Design review of a minibinder against an actinomycete AraC regulator

Target sequence: MPCYALDRLDDPALDVAGLAGAARLSRRTFDRRFRETTGCSPLQWLLHQRVLHAQHVLSTTDLDIDAVARAGGFTDGVTMRPHFRRIVGVPPQSYRATFRTT

Starting binder sequence: MELTPEEILKRRAEYDKELLKFLAEFLALVEKLEKLAKKGKLSEEEIKAFIKIMEEMMKEMKENFPFNPDALEPFDKYFNKVIDELEKKLE

Computed backbone of the complex, before any changes:
Amino acid sequence: MPCYALDRLDDPALDVAGLAGAARLSRRTFDRRFRETTGCSPLQWLLHQRVLHAQHVLSTTDLDIDAVARAGGFTDGVTMRPHFRRIVGVPPQSYRATFRTT
Amino acid sequence: MELTPEEILKRRAEYDKELLKFLAEFLALVEKLEKLAKKGKLSEEEIKAFIKIMEEMMKEMKENFPFNPDALEPFDKYFNKVIDELEKKLE
């Protein structure tokens, strides 16, 4: 489950209920439609996109892990690491060591 | 003139917010369309208007949110599915 979303509940950019309300949808309807389209909730989908973007940055740049995390929308590498490991299957440092495109 | 860590995080948060807002607006449009269609309340003019709006939104999605095009593929497929269904109603 999206531990990242729980850690960021007070982040205005992650206010899914507010975004659904602005579009004149209930939170339940927004979640349902989103899941029908993508297979996952908006917050789970966003977490996946953040990790995948960080993965791309990690493989294409020399930025340190904390900077990579921030590009992906995470506060730092420590915050990113469990999500990256779960989604990508290896920790960020190990991924870079194996898949760097130097 | 490098961005500070706070600025990088803020820019990513704003991008994500605008993307989710855009996707919420798209899903609201689809919800409205389905409600009207179930009640038999769509004229041919309204169907054409919905198709045009959806085509414009799909173009905006690709232009404004270029990161990870594969991530937006499910929405692109859904756009095209809805458009195809609407076009069948015009024939």

The target was an AraC transcriptional regulator from Actinomycetes, possibly a single domain of it, and the binder was a 91-residue minibinder. The site was mostly helical. Target L19, F30, F34, W45 and L46 formed a hydrophobic patch, with R32, R33 and T37 toward one end and R50, H53, R70 and the G73 to T75 loop toward the other. Binder helix 1 ran the length of the site, and helix 3 lay near target T37, T38 and W45.

All structures and binding changes here were computed by a model that assessed predicted interfaces, and none was measured. Each step made one or two replacements in the parent sequence, meaning the best design up to that point.

Step 1. Provided P74->K was present, the binder's hold on the target was predicted to loosen sharply. Binder P74, in helix 3, had rested against target T37. The model could not place the variant with confidence, so any explanation was an inference, but a charged amine may have been poorly accommodated beside the hydrophobic patch.

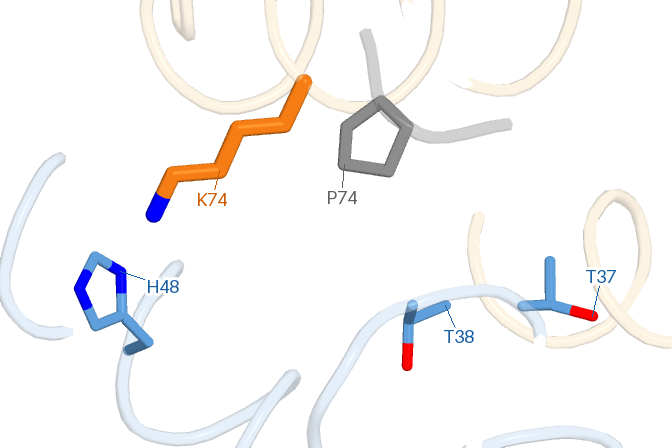
P74->K near target T37 and T38, with the old side chain in gray, the new one in orange and target residues in blue. In every panel, a dashed line is a polar contact in that particular model; some don't hold up in repeat predictions, and the text doesn't count them.

Step 2. Given A24->F, the variant was expected to fall short of the parent sequence in binding. Binder A24, in helix 1, had sat against target F30. No reliable pose emerged. Alanine lets a helix approach closely, and there was probably too little room for a phenyl ring.

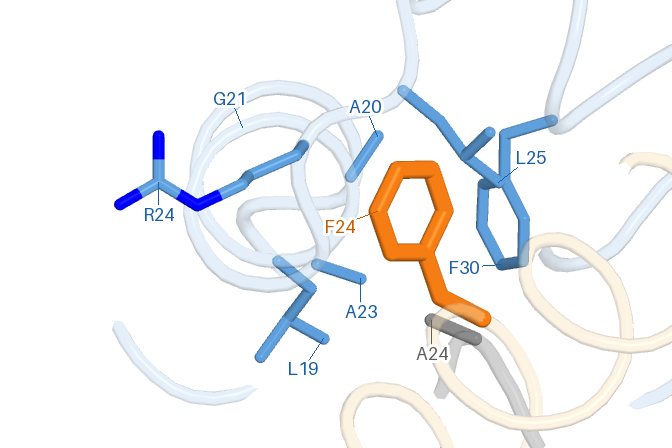
A24->F laid onto the earlier pose, near target L19, A23 and F30.

Step 3. All told, the L20->E variant was predicted to bind far more weakly. Binder L20, in the middle of helix 1, had nestled among target L19, F34 and W45. The variant's placement was uncertain. Burying a carboxylate among these nonpolar side chains would strip away its water and offer no partner in return, a likely cause of the loss.

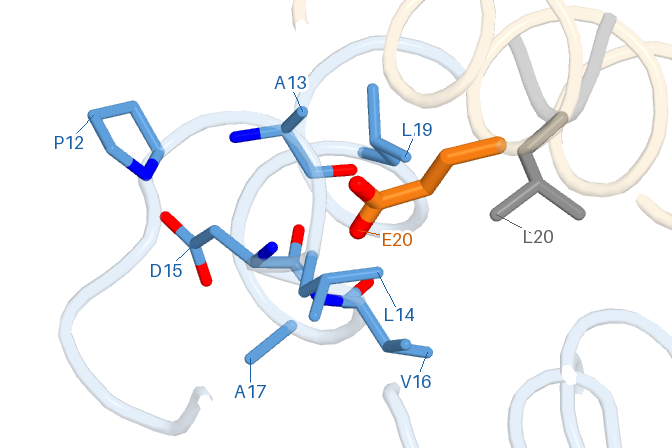
L20->E laid onto the earlier pose, near target L14, V16 and L19.

Step 4. Per the model, binding after L23->E and E25->D moved steeply downward. In helix 1, binder L23 had lain against target F34 and W45, while binder E25 only grazed target A23. The model settled on no dependable pose. A charge facing aromatic rings was the likelier problem, although aspartate also favors helices less than glutamate does, and the two effects were not separated.

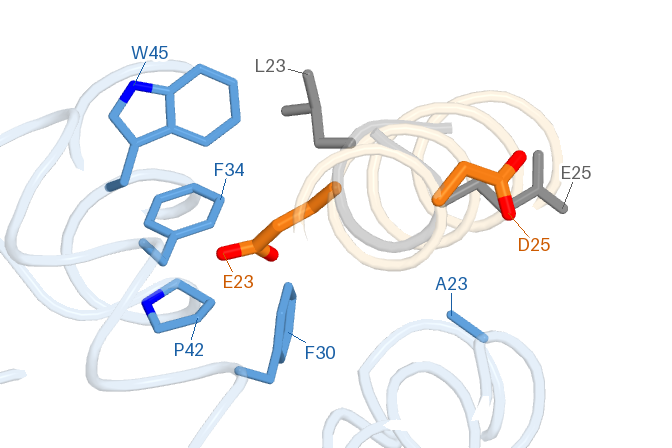
L23->E and E25->D laid onto the earlier pose, near target A23, F34 and W45.

Step 5. When R12->K was introduced into the parent sequence, predicted binding was greatly weakened. Binder R12, in helix 1, had lain along target R50, G72 and G73, despite sharing a charge with R50, and had hydrogen-bonded to target H53 and the backbone of target A71. The variant could not be placed reliably. Since lysine kept the charge, arginine's reach and flat guanidinium group seemed to be what counted.

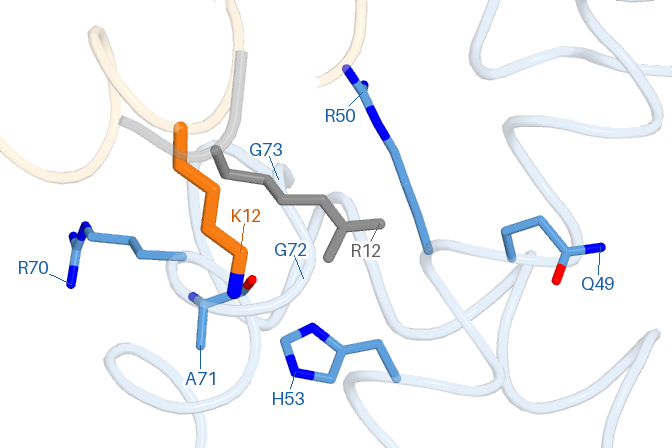
R12->K laid onto the earlier pose, near target R50, H53 and A71.

Step 6. With P5->L and R12->M, the binder was predicted to grip the target far worse. Binder P5, near the start of helix 1, had touched target R70. Methionine at binder position 12 removed the like charge beside target R50, but also the guanidinium group. No trustworthy pose resulted, and the loss could not be assigned to either replacement alone.

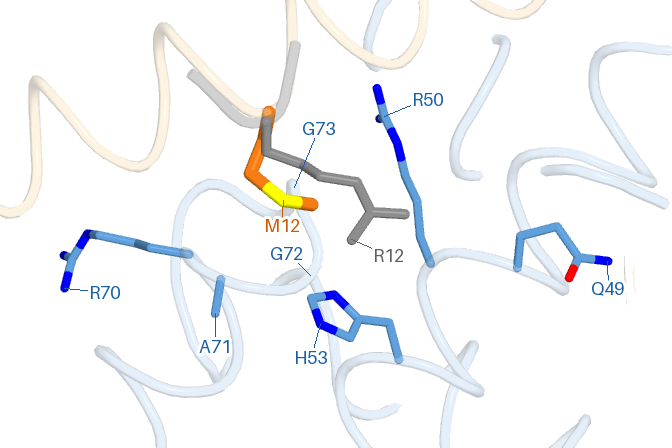
R12->M laid onto the earlier pose, near target R50, H53 and G73.

Step 7. Provided R12->N was present, the computed hold on the target loosened greatly. The binding arrangement was again uncertain. Asparagine can form hydrogen bonds, but it was probably too short to follow binder R12's path along target R50 and G73. Neither polarity here nor positive charge in step 5 had substituted for arginine.

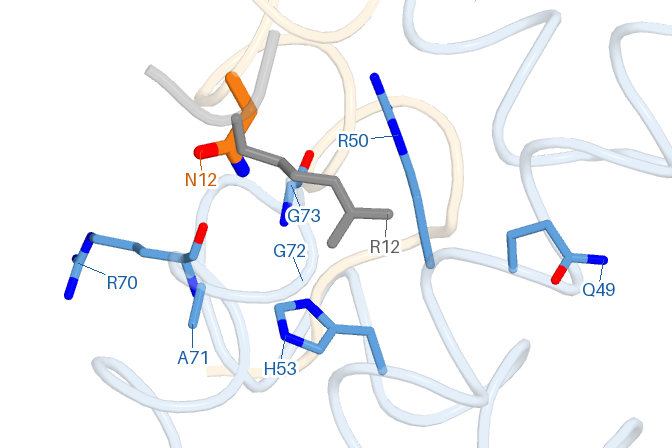
R12->N laid onto the earlier pose, near target R50, H53 and G73.

Step 8. Given P5->E, the variant was expected to bind less well than the parent sequence. Glutamate might have paired with target R70, which binder P5 had touched, but the model gave no dependable pose to support that. Proline suits the first turn of a helix, and its rigid ring may have helped position this end of the binder.

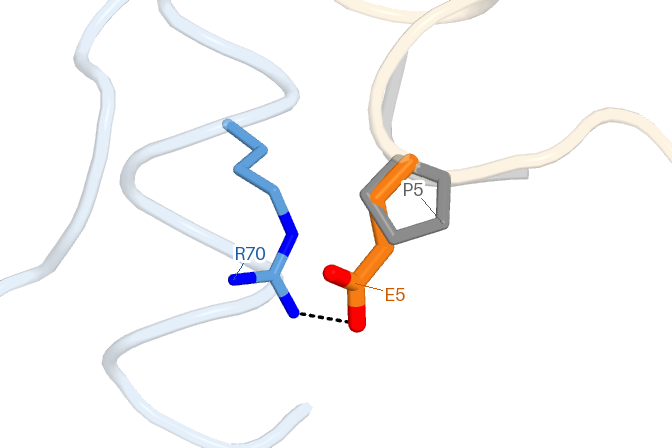
P5->E beside target R70.

Step 9. All told, the A13->W variant bound more weakly in the prediction. Binder A13, in helix 1, had made no steady contact with the target. Tryptophan reached target P12 and R50, but the pose shifted and binder R12 lost its contact with target R50. The added bulk apparently disturbed the existing fit by more than the new contacts repaid.

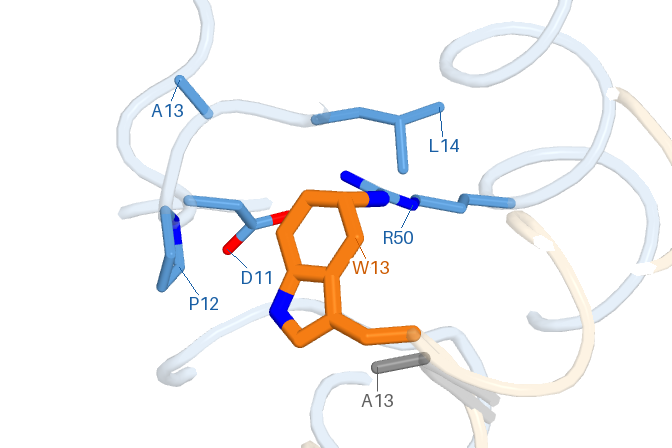
A13->W near target P12, L14 and R50.

Step 10. Per the model, binding after E31->R moved downward from that of the parent sequence. Binder E31, in helix 1, had touched target L25 and T29 and formed salt bridges with target R32 and R33. The variant's pose was unresolved, but reversing the charge presumably turned that attraction into repulsion.

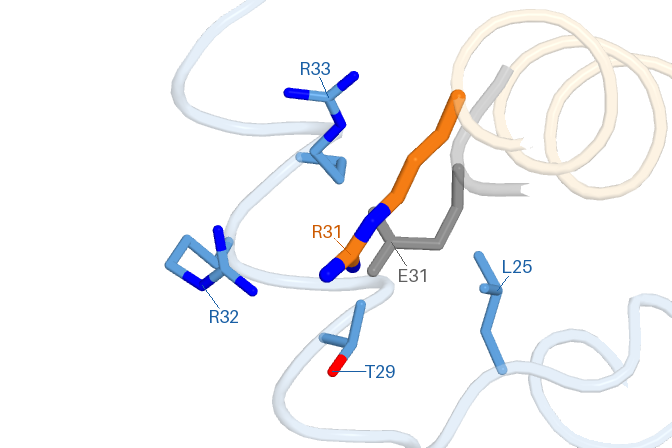
E31->R near target T29, R32 and R33.

Step 11. When P74->M was introduced, predicted binding was improved. Where proline had touched target T37, methionine lay against target T38, and binder Y78 gained contact and a hydrogen bond with target E36. Binder R12, A71 and F75 lost their contacts with target R50, Q49 and W45, respectively. Set beside the lysine of step 1, this suggested that the position suited a flexible side chain if it was nonpolar. The variant became the parent sequence.

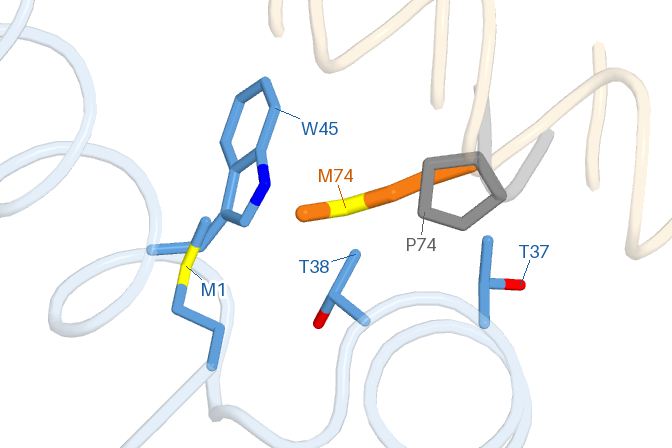
P74->M near target T37, T38 and W45.

Step 12. With L9->Y and A28->F, the modelled binder gripped the target far worse. Both lay in helix 1, binder L9 against target R70, G73, F74 and T75, and binder A28 against target A23 and L25. The model found no convincing placement. Either aromatic ring could have crowded a close fit, and neither was tested alone.

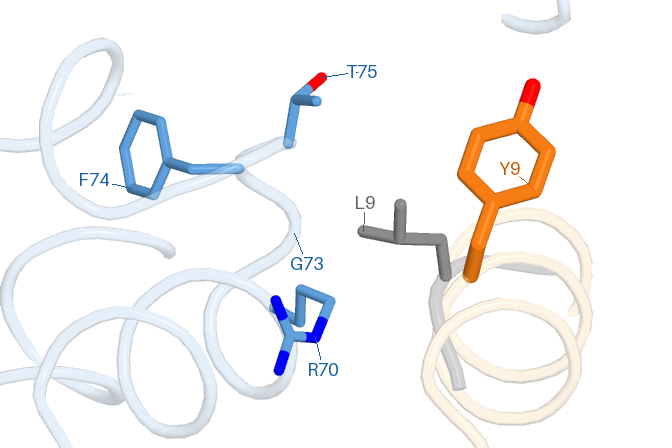
L9->Y laid onto the earlier pose, near target R70, G73, F74 and T75.

Step 13. Provided L27->Y and N68->Q were present, the binder's hold was predicted to tighten. In helix 1, tyrosine kept leucine's contacts with target F30, R33 and F34 and added a hydrogen bond to target T37. In the binder loop, N68 had hydrogen-bonded to target Q49, which glutamine only brushed. Elsewhere, binder R12 regained target R50, and binder D16 and K17 met target L14 and L19, respectively. Binder L20 lost target F34, and binder R12 lost its hydrogen bonds, so those bonds alone seemed not to explain the need for arginine. Tyrosine was the more plausible source of the gain, though it was not isolated. Both replacements were carried forward.

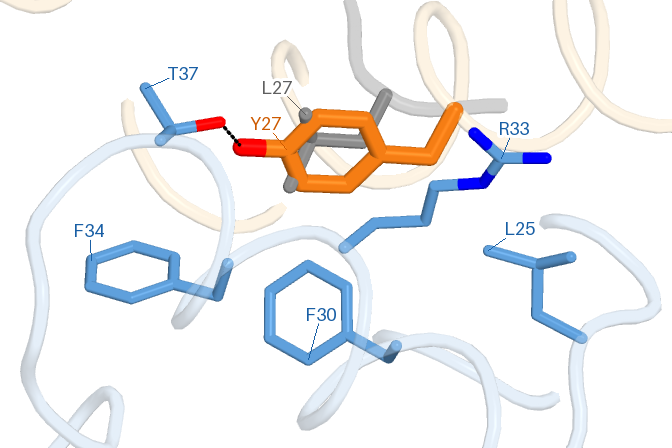
L27->Y near target F30, R33, F34 and T37.

Step 14. Given R12->N and A71->I, the variant was expected to fall far short of the parent sequence. Asparagine touched target H53 in place of target R50, G72 and G73. In helix 3, binder A71 had rested on target W45, which isoleucine hardly reached. The pose shifted, and binder L9 left target R70 and F74 for target A71. R12->N had been damaging by itself in step 7, so isoleucine's share remained unknown.

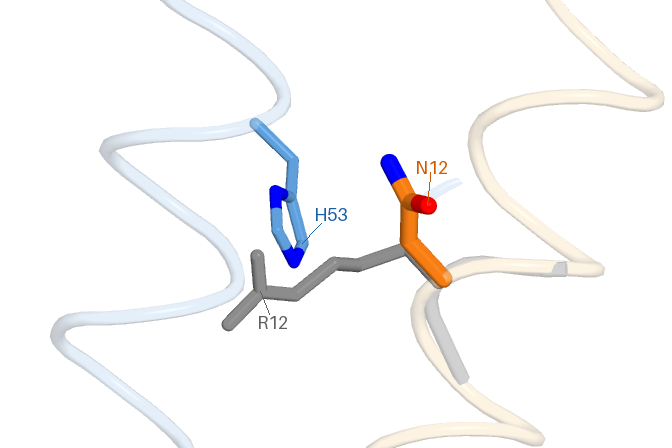
R12->N beside target H53, with the old binder laid onto the new pose.

Step 15. All told, the I8->E variant was predicted to bind more weakly. Binder I8, in helix 1, had contacted target R70 and A71, and glutamate kept only the latter. Binder P5 moved from target R70 to target L63 and A67. A salt bridge to target R70 did appear, but it came from binder E6 and apparently did not make up for the lost nonpolar packing.

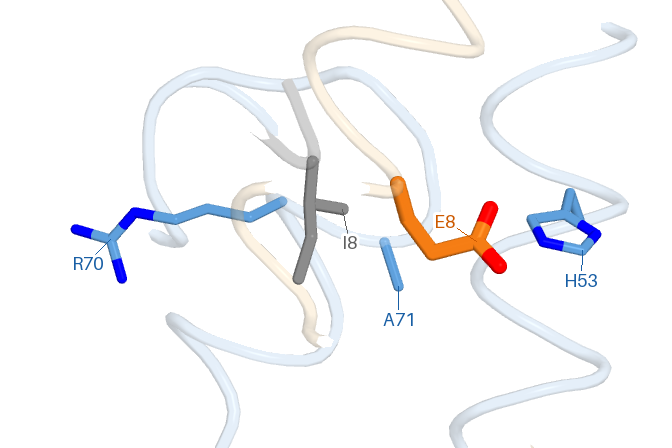
I8->E near target R70 and A71, with the old binder laid onto the new pose.

Step 16. Per the model, binding after L9->A moved downward. Leucine had covered target R70 and the G73 to T75 loop, whereas alanine touched only target A71. Binder R12 also lost target R50 and G73, and binder D16 lost target L14. Leucine's volume probably helped seat this whole stretch of helix 1.

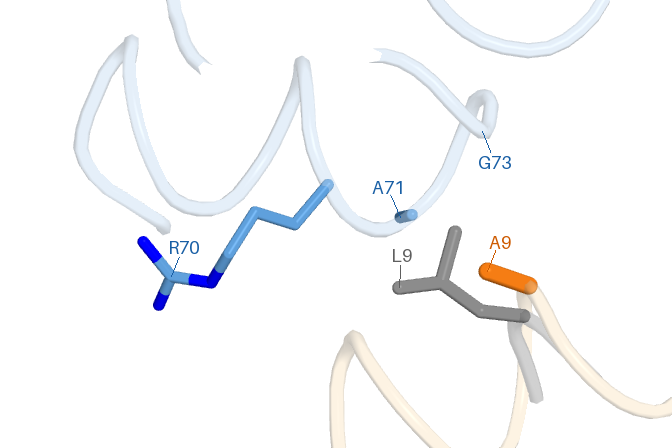
L9->A near target R70, A71 and G73, with the old binder laid onto the new pose.

Step 17. When L23->M was introduced into the parent sequence, computed binding was improved. Binder L23 had lain against target F34, while methionine only skimmed target F30, so its own contacts did not explain the gain. However, binder L20 and F75 both gained target F34, and binder Y27 added a hydrogen bond to the backbone of target R33 as binder Y78 lost its bond to that residue. Flexible and uncharged, unlike the glutamate of step 4, methionine may have let its neighbors settle. It was carried forward.

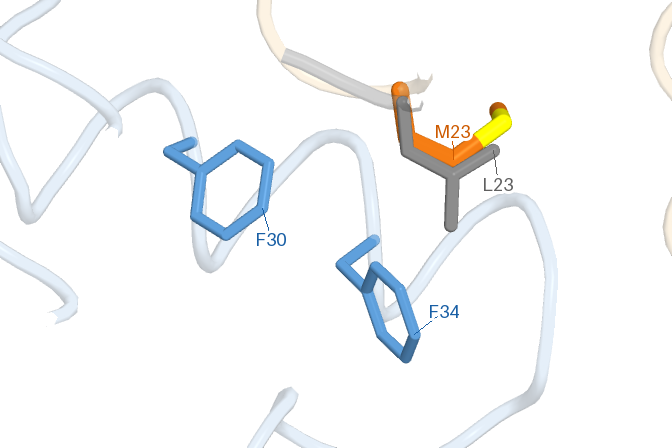
L23->M near target F30 and F34.

Step 18. With A71->Q, the binder was predicted to grip the target much worse. Glutamine traded alanine's contact with target W45 for a hydrogen bond to target Q49. Binder F75 lost target F34, although binder M23 gained it and binder M74 reached target T37 and W45. The contacts did not fully explain so large a loss, but a bigger side chain may have unsettled helix 3, a reading also compatible with step 14.

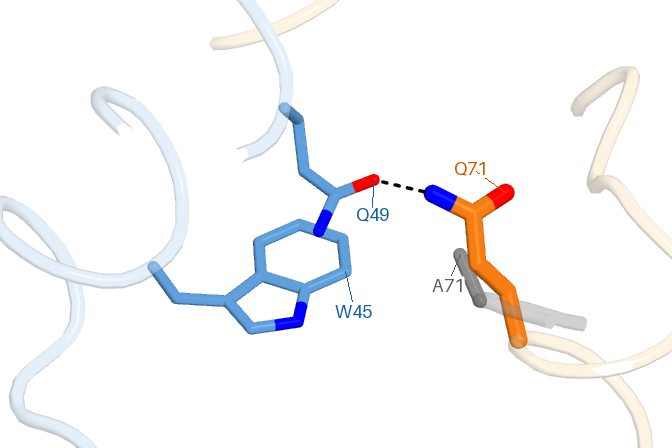
A71->Q near target W45 and Q49.

Step 19. Provided V30->I was present, the predicted hold on the target stayed about the same. Both side chains, in binder helix 1, made only glancing contact with target R33, so the extra carbon probably had little to act on. The parent sequence was retained.

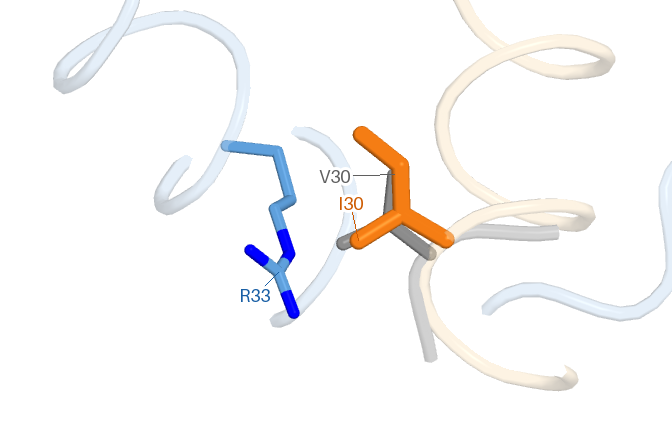
V30->I beside target R33.

The best design overall came from step 17 and carried L23->M, L27->Y, N68->Q and P74->M. It was predicted to bind far better than the starting binder, and its interface was modelled with confidence.

Final binder sequence: MELTPEEILKRRAEYDKELLKFMAEFYALVEKLEKLAKKGKLSEEEIKAFIKIMEEMMKEMKENFPFQPDALEMFDKYFNKVIDELEKKLE

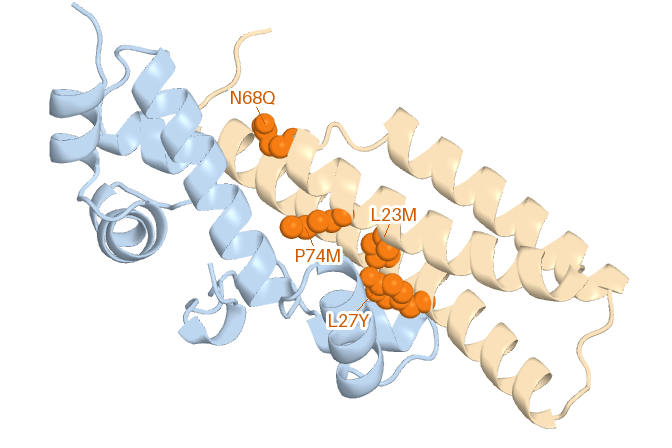
The final complex, with the target in pale blue, the binder in pale orange and the side chains that differ from the start as orange spheres.

The predictions favored a nonpolar center over target L19, F30, F34, W45 and L46, supplied by binder L19, L20, Y27 and F75, with the small A24 and A71 allowing a close approach. Methionine was favored at binder positions 23 and 74. Tyrosine at 27, tested only alongside Q68, combined aromatic packing with hydrogen bonds to target T37 and the R33 backbone.

Toward target R70 and its adjoining loop, the predictions favored keeping binder P5, I8 and L9, and above all arginine at 12, for which no substitute tried was tolerated. At the other end they favored an acid at binder 31, facing target R32 and R33. The untested salt bridges from binder D16 to target R50 and binder E34 to target R33 were present in both the starting and final models.

The changes to avoid, by the same predictions, were charge at binder 8, 20, 74 and probably 23, large aromatic rings at 13 and 24, and a larger side chain at 71. A new contact or hydrogen bond was not enough to improve predicted binding when the packing around it was disturbed.